Student: The target is a Dabb family protein from Balneolales: MILHSVFFYLKKDAPENTAEEMQKDIKEKLSKIDSVKTIWAGPPEGIDRDVVDNDYTMSLHAQFEDLAALQRYQSDPLHVAFVEKYKPAFQEIRVFDTRIS

The starting antibody Fv is: VH: DVQLVESGGGLVQPGGSRKLSCAASGFTFSDYEMHWVRQAPEKGLEWVAYISKDGSKKYYADTVKGRFTISRDNPKNTLFLQMTSLRSEDTAMYYCARFESSGRSLIRGMDVWGAGTTVTVSS VL: DIQLTQSPASLAVSLGQRVTISCRASESLLSDFVDALQWYQQKPGQPPKLLIYADSNLESGVPARFSGSGSGTDFSLNIHPVEEDDIAMYFCQQTASPPATFGGGTKLEIK

Structure prediction before any mutation:
């Protein structure tokens, strides 16, 4: 099983509600993709410690059965549409794929 | 200043050999993958070779495979391209370019290029 | 290898007009949440210069009259308004799948 974690760093000039719209679309649209077992989205908690990255704007965390399931998610029309809508706002993205039992 | 400077070009006969160098300065050379890209006169850009940060992985365009060898000396901040069995179609301006392939998904591509060095293979 | 087809091969426009250069990929350039497509400008006698990375991100120091758009396999570079300094060759590049390949280039001239 794979935990797929994505941290989005939005441009400063992104429309003000972009992060909120992304969170809503992750919960309502990406969650409907058949290969997604679980999916969560949220902003940084904001804990003020040196090792904590509070610079990302929105995160996505999804579980998949295996690599094939993750690949089906990434090619799904809902995922493609999400990227097309929001990529003008992306400054940086960090992705972590964790093997979980 | 971030800079790449190629050298070692010049005239060479068909079947000859030439070693190109690319000197890097102003950044941590070992943090970057490196590429050679060439451009024949009045032609487009052709990717030639790639080398990983530590030099352990190397890839070549089919047009040069078996004839060209990419290498790097990280302590000396230098990239190399050893060319052998040169043909007239290898005549080009040769650029070195740095490439960031960090864990960041927004890959910037080849953000720094050298000015190039010309290799002319006259028949 | 992913093939990139640029169109047109060349064009001439008047100052102040809008230019659109197309880049079409043989397969999707979408890598997770990133369309891995760059645009380069090459002025006569100079090396290529990065203009745009990940389809829509302007490199530092590049004028805002340059923009990138597209998704999947179809991408465009837009220049508006065209200025005399924009006389150059323009190349797209993909970094979705090794090796990093280039389009054939588009020559922009001013009438």
């Amino acid at each position: 099983m794979i935990l797929h974690s994505v941290f989005f760093y939005l441009k400063k000039d992104a429309p003000e509600n972009t992060a909120e719209e992304m969170q809503k679309d992750i919960k309502e649209k990406l969650s409907k993709i058949d290969s997604v077992k679980t999916i969560w989205a949220g902003p940084p908690e904001g804990i003020d410690r040196d090792v904590v990255d509070n610079d990302y704007t929105m995160s996505l965390h999804a579980q998949f059965e295996d690599l094939a399931a993750l690949q089906r998610y990434q090619s799904d029309p809902l995922h493609v549409a999400f990227v097309e809508k929001y990529k003008p706002a992306f400054q940086e993205i960090r992705v972590f794929d964790t093997r979980i039992s | 200043d971030v800079q790449l400077v190629e050298s070692g070009g010049g005239l060479v006969q068909p079947g000859g050999s030439r070693k190109l160098s690319c000197a890097a300065s102003g950044f941590t050379f070992s943090d970057y993958e490196m590429h050679w890209v060439r451009q024949a006169p009045e032609k487009g850009l052709e990717w030639v070779a790639y080398i990983s940060k530590d030099g352990s992985k190397k890839y070549y365009a089919d047009t040069v495979k078996g004839r060209f060898t990419i290498s790097r000396d990280n302590p000396k901040n230098t990239l190399f391209l050893q060319m052998t069995s040169l043909r007239s179609e290898d005549t080009a301006m040769y650029y070195c370019a740095r490439f960031e392939s960090s864990g960041r998904s927004l890959i910037r591509g080849m953000d720094v290029w050298g000015a190039g060095t010309t290799v002319t293979v006259s028949s | 290898d992913i093939q990139l087809t640029q169109s047109p091969a060349s064009l001439a426009v008047s100052l102040g007009q809008r230019v659109t250069i197309s880049c079409r990929a043989s397969e999707s350039l979408l890598s997770d949440f990133v369309d891995a497509l760059q645009w380069y400008q090459q002025k006569p006698g100079q090396p290529p210069k990065l203009l745009i990375y990940a389809d829509s991100n302007l490199e530092s120091g590049v004028p805002a009259r340059f923009s990138g758009s597209g998704s999947g396999t179809d991408f465009s570079l837009n220049i508006h308004p065209v200025e005399e300094d924009d006389i150059a060759m323009y190349f797209c590049q993909q970094t979705a799948s090794p090796p990093a390949t280039f389009g054939g280039g588009t020559k922009l001239e001013i009438k």

Where does it sit?

Tutor: Numbering runs sequentially along each chain, and residues given without a chain are the target's. Light-chain F33, in CDR-L1, lies between the target's strands (V6, F8, L60) and a helix (H79, F82, V83). Light-chain D35 and D55 form salt bridges with K87, while heavy-chain CDR-H3 follows the strand at Q91, E92 and I93. All structures and binding outcomes here are computed, not measured.

Student: What happens with heavy-chain S105T + L106W and light-chain D55N? The serine pairs backbones with I93, the leucine rests against Q91 and E92, and the aspartate bridges to K87.

Tutor: Computed binding goes down sharply, and no reliable pose emerges. Crowding along the strand or the lost charge pair could be responsible.

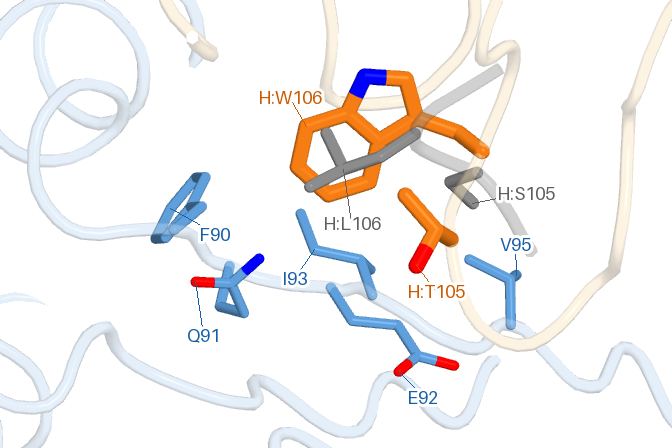
Heavy-chain S105T + L106W overlaid on the earlier pose near Q91, E92 and I93, with old side chains gray, new ones orange and target residues blue. These views use one predicted model apiece and draw its polar contacts as dashes; some don't hold up in repeat predictions, and the text doesn't count them.

Student: And light-chain N57Y, replacing a CDR-L2 asparagine that hydrogen-bonds to K11?

Tutor: Computed binding goes down. The placement is uncertain, so blaming the lost hydrogen bond is only a guess.

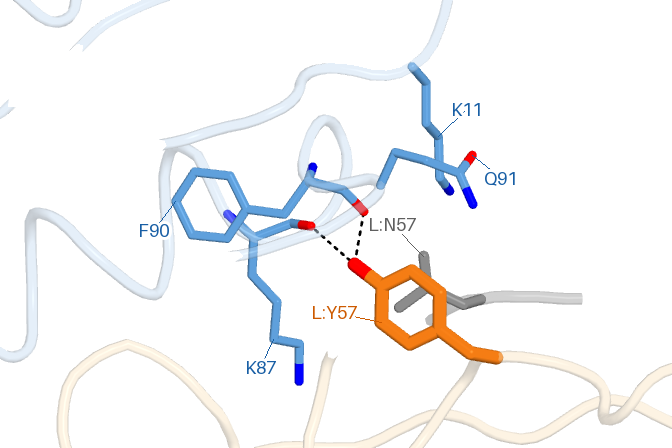
Light-chain N57Y near K11, K87 and F90.

Student: What about heavy-chain I107F with light-chain D35E + A100Y? Only the aspartate has a steady partner, K87.

Tutor: This variant lowers computed binding, with no dependable pose. Glutamate keeps the charge, but its extra length, or either new ring, may fit poorly.

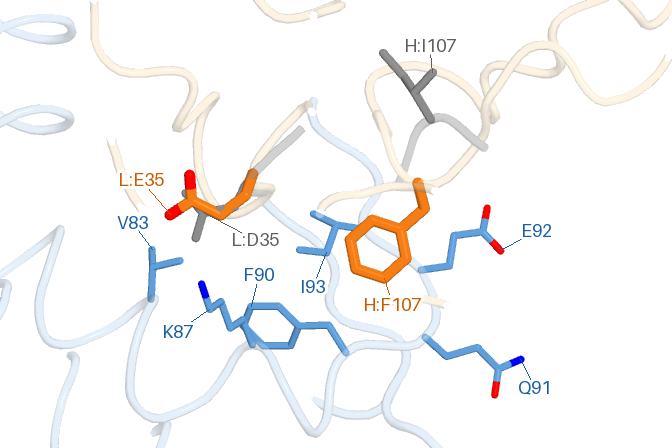
Light-chain D35E and heavy-chain I107F near K87, F90 and I93.

Student: Light-chain F33 nestles among V6, F8, L60, H79, F82 and V83. How does F33Y fare?

Tutor: Computed binding goes up, making this the incumbent. The ring keeps its neighbours except L60 and now hydrogen-bonds to H4 and Y73, while light-chain D32 lets go of H4. This mostly hydrophobic pocket apparently has polar partners ready for a hydroxyl.

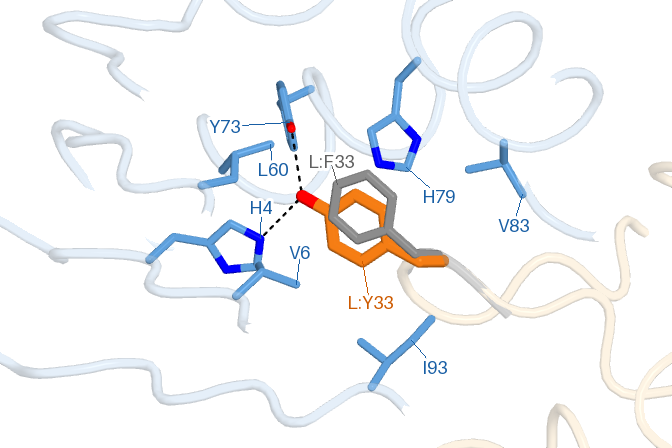
Light-chain F33Y among H4, V6, Y73 and V83.

Student: Suppose we add heavy-chain R104N and light-chain D35Y. The arginine now only grazes E92 and I93, and the aspartate still bridges to K87.

Tutor: Up goes computed binding, and both are kept. The asparagine lies against R94 and hydrogen-bonds to V95's backbone. The tyrosine rests on E84 and K87 and hydrogen-bonds to E84. Light-chain L30, N57 and S71 lose their holds on V80, K11 and E84 respectively. Removing a positive charge near R94 may help, as may covering the helix with a ring, but the credit cannot be divided.

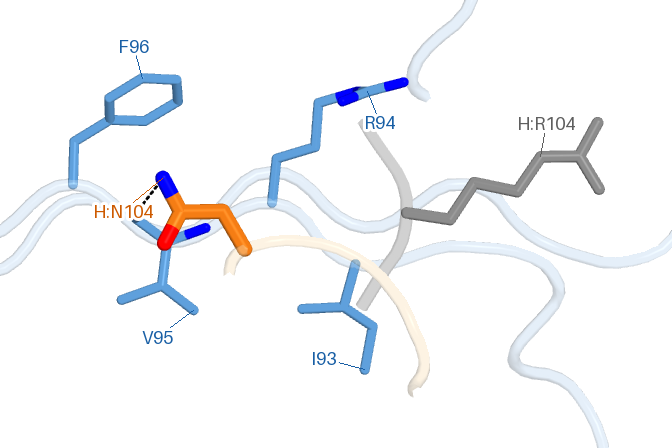
Heavy-chain R104N near I93, R94 and V95, with the old binder overlaid on the new pose.

Student: Take light-chain Y33F + Y35F + N57Y. The existing tyrosines hydrogen-bond to H4 and Y73, and to E84; the asparagine just brushes K11 and F90.

Tutor: Computed binding falls steeply, leaving no trustworthy pose. Phenylalanine cannot make those hydrogen bonds, a plausible cause, though the added tyrosine complicates the reading.

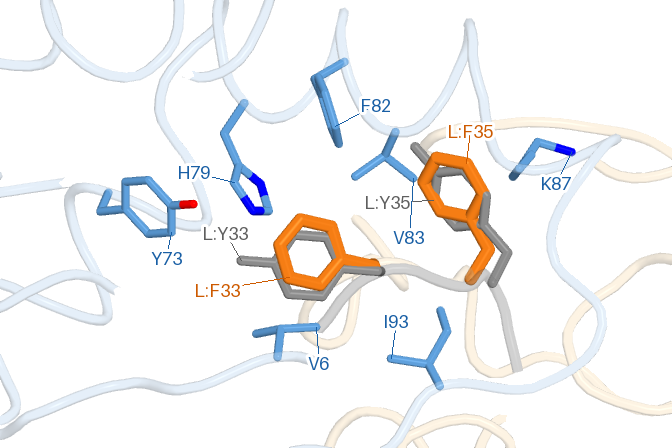
Light-chain Y33F + Y35F near Y73, V83 and K87.

Student: How about heavy-chain L106N with light-chain D32E? The leucine lies along Q91 to I93, pairing backbones with I93, and the aspartate hydrogen-bonds to Q74.

Tutor: Computed binding goes down. The asparagine hardly reaches I93, and the glutamate sits near the target's D97. Lost packing and repulsion between like charges could both contribute.

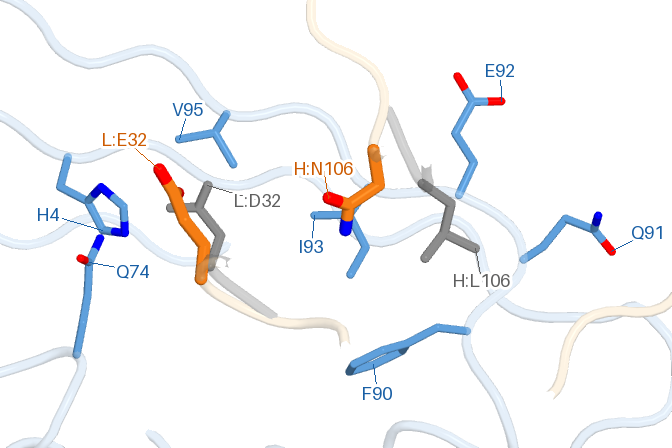
Light-chain D32E and heavy-chain L106N near Q74, Q91 and I93.

Student: What does light-chain N57Y do alone on this incumbent, where the asparagine only skims K11 and F90?

Tutor: Computed binding holds about level, so the incumbent stays. The tyrosine hydrogen-bonds to the backbone of K87 and F90, without evident gain. Its earlier cost is gone, perhaps because the asparagine no longer has a bond to K11 to give up.

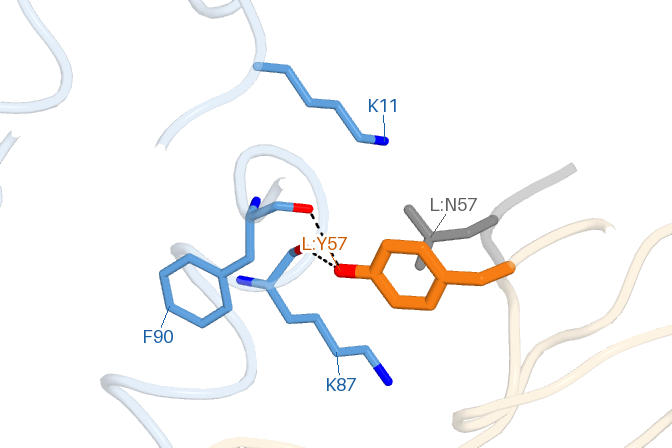
Light-chain N57Y beside K11, K87 and F90.

Student: Consider heavy-chain N104R with light-chain Y33F + Y35L. These positions touch R94 and V95, the pocket, and E84 and K87, respectively.

Tutor: There is a large drop in computed binding, and the pose is unresolved. The variant undoes two accepted replacements and strips the ring and hydroxyl beside E84, so the losses may compound.

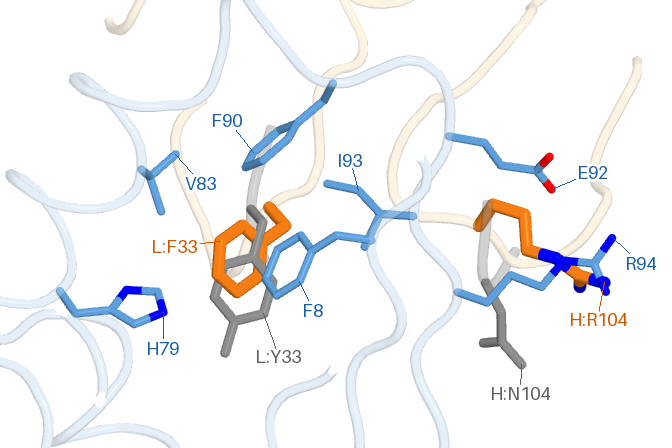
Light-chain Y33F and heavy-chain N104R near F8, V83 and R94.

Student: And heavy-chain L106F with light-chain Y33L, changing the leucine along Q91 to I93 and the pocket tyrosine?

Tutor: Computed binding goes far down. The phenylalanine spans F90 to I93, but the new leucine reaches only V6, F8 and I93. Losing the pocket's hydrogen bonds and helix contacts seems the likelier cause, though it is not isolated.

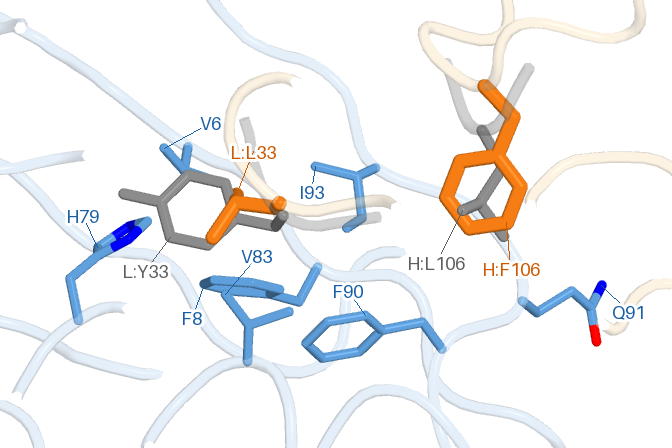
Light-chain Y33L and heavy-chain L106F near V6, F8, F90 and I93.

Student: Light-chain D32 hydrogen-bonds to Q74, next to the pocket tyrosine. What comes of light-chain D32H + Y33G?

Tutor: Computed binding drops heavily, with no settled pose. Glycine presumably leaves the pocket empty and loosens the loop; the histidine's share is unknown.

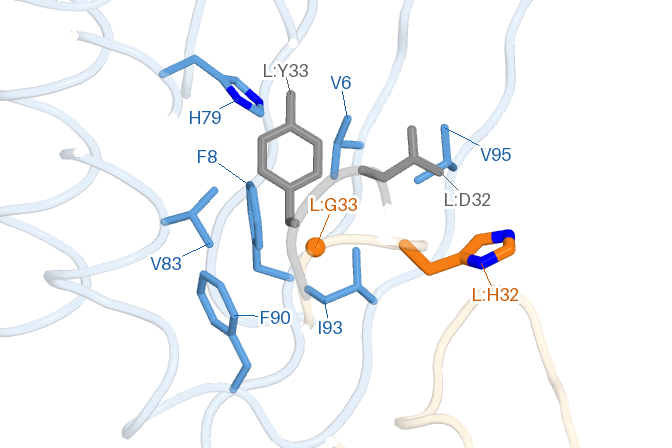
Light-chain D32H + Y33G overlaid on the earlier pose near V6, F8 and V83.

Student: What of heavy-chain D31N with light-chain S31D + N57D? Neither position 31 has a steady contact, and the asparagine grazes K11 and F90.

Tutor: Computed binding rises, and all three join the incumbent. Both positions 31 remain without steady partners, and light-chain D57 only brushes K11. Heavy-chain N104 trades R94 for E92 and a hydrogen bond to I93's backbone, while light-chain L30 regains V80. Attraction to K11 might help, but the contacts give no clear explanation.

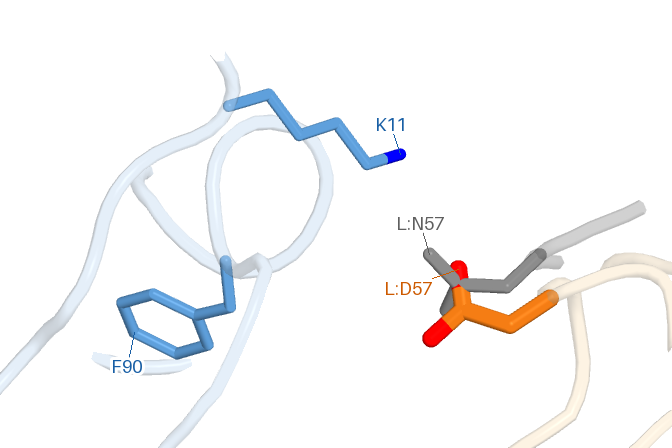
Light-chain N57D near K11 and F90.

Student: How does light-chain Y33G + Y35F do, replacing the tyrosines in the pocket and against E84 and K87?

Tutor: It sends computed binding far down, and no placement is convincing. An emptied pocket probably matters, possibly along with the missing hydroxyl at E84.

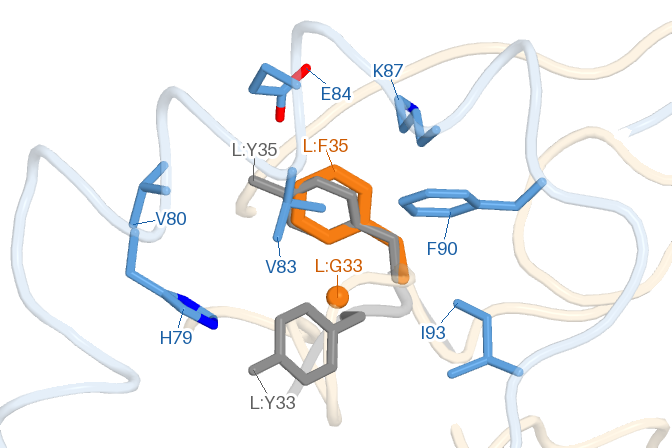
Light-chain Y33G + Y35F overlaid on the earlier pose near V83, E84 and K87.

Student: And heavy-chain G109T with light-chain D57Y? The glycine has no steady contact, and the aspartate scarcely meets K11.

Tutor: Computed binding goes up, and both are carried forward. The tyrosine rests against F90 and hydrogen-bonds to the backbone of K87 and F90. Heavy-chain S105 gains packing with I93, while heavy-chain L106 loses F90 and I93. The threonine has no steady partner but may stiffen CDR-H3. Since tyrosine here was previously harmful or neutral on its own, any benefit seems to depend on context.

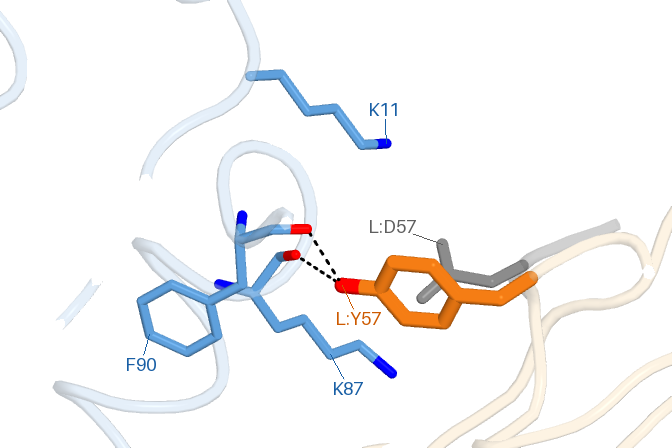
Light-chain D57Y beside K11, K87 and F90.

Student: What about light-chain Y33Q? The tyrosine hydrogen-bonds to H4 and Y73 amid V6, F8, H79 and V83.

Tutor: Computed binding goes down a long way. Glutamine touches V6, F8 and I93, missing the helix and both hydrogen bonds, although light-chain D32 recovers H4. Polarity without the ring's bulk and reach appears insufficient.

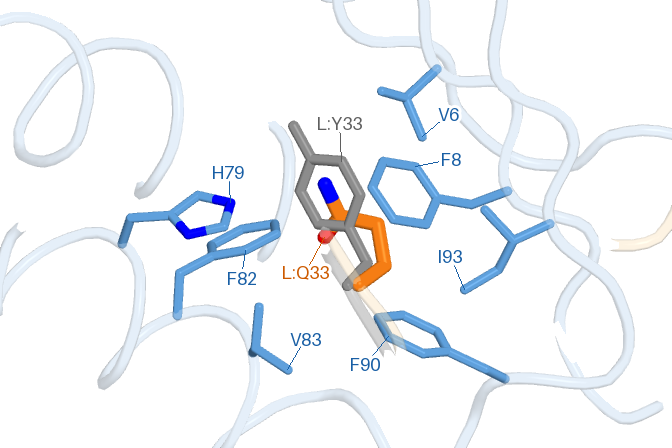
Light-chain Y33Q among V6, F8, H79 and I93.

Student: Which design comes out best?

Tutor: The incumbent, with heavy-chain D31N + R104N + G109T and light-chain S31D + F33Y + D35Y + N57Y. Its computed binding is far above the start's, and its interface is confidently modelled: VH: DVQLVESGGGLVQPGGSRKLSCAASGFTFSNYEMHWVRQAPEKGLEWVAYISKDGSKKYYADTVKGRFTISRDNPKNTLFLQMTSLRSEDTAMYYCARFESSGNSLIRTMDVWGAGTTVTVSS VL: DIQLTQSPASLAVSLGQRVTISCRASESLLDDYVYALQWYQQKPGQPPKLLIYADSYLESGVPARFSGSGSGTDFSLNIHPVEEDDIAMYFCQQTASPPATFGGGTKLEIK

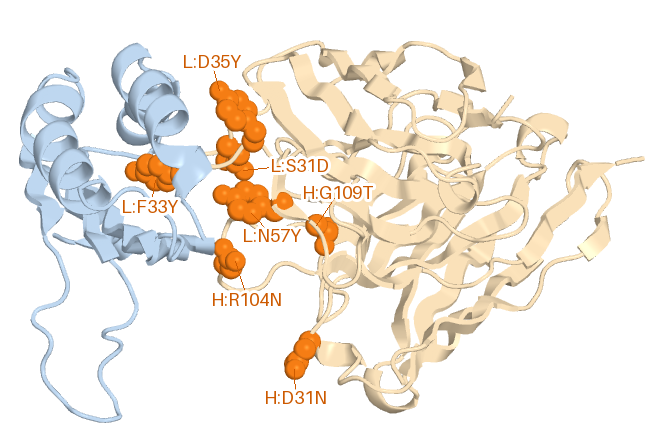
The final complex, with the target pale blue, the binder pale orange and side chains differing from the start as orange spheres.

Student: So what does this target want?

Tutor: The predictions most clearly favor tyrosine at light-chain 33, with its ring among V6, F8, H79 and V83 and its hydroxyl reaching H4 and Y73. Along the helix, they favor light-chain L30 on V80 and V83, and light-chain Y35 across E84 and K87. K87 also meets light-chain D55 through a salt bridge and the framework backbone at light-chain G70. Tyrosine at light-chain 57 can cover F90, depending on context. On the strand, small polar heavy-chain N104 and S105 hydrogen-bond to I93's backbone.

The predictions argue against smaller residues in the pocket. More tentatively, since these came in combinations, they disfavor losing the hydroxyl at light-chain 35 or the charge at light-chain 55, lengthening light-chain D32 toward D97, and putting asparagine or large rings at heavy-chain 106.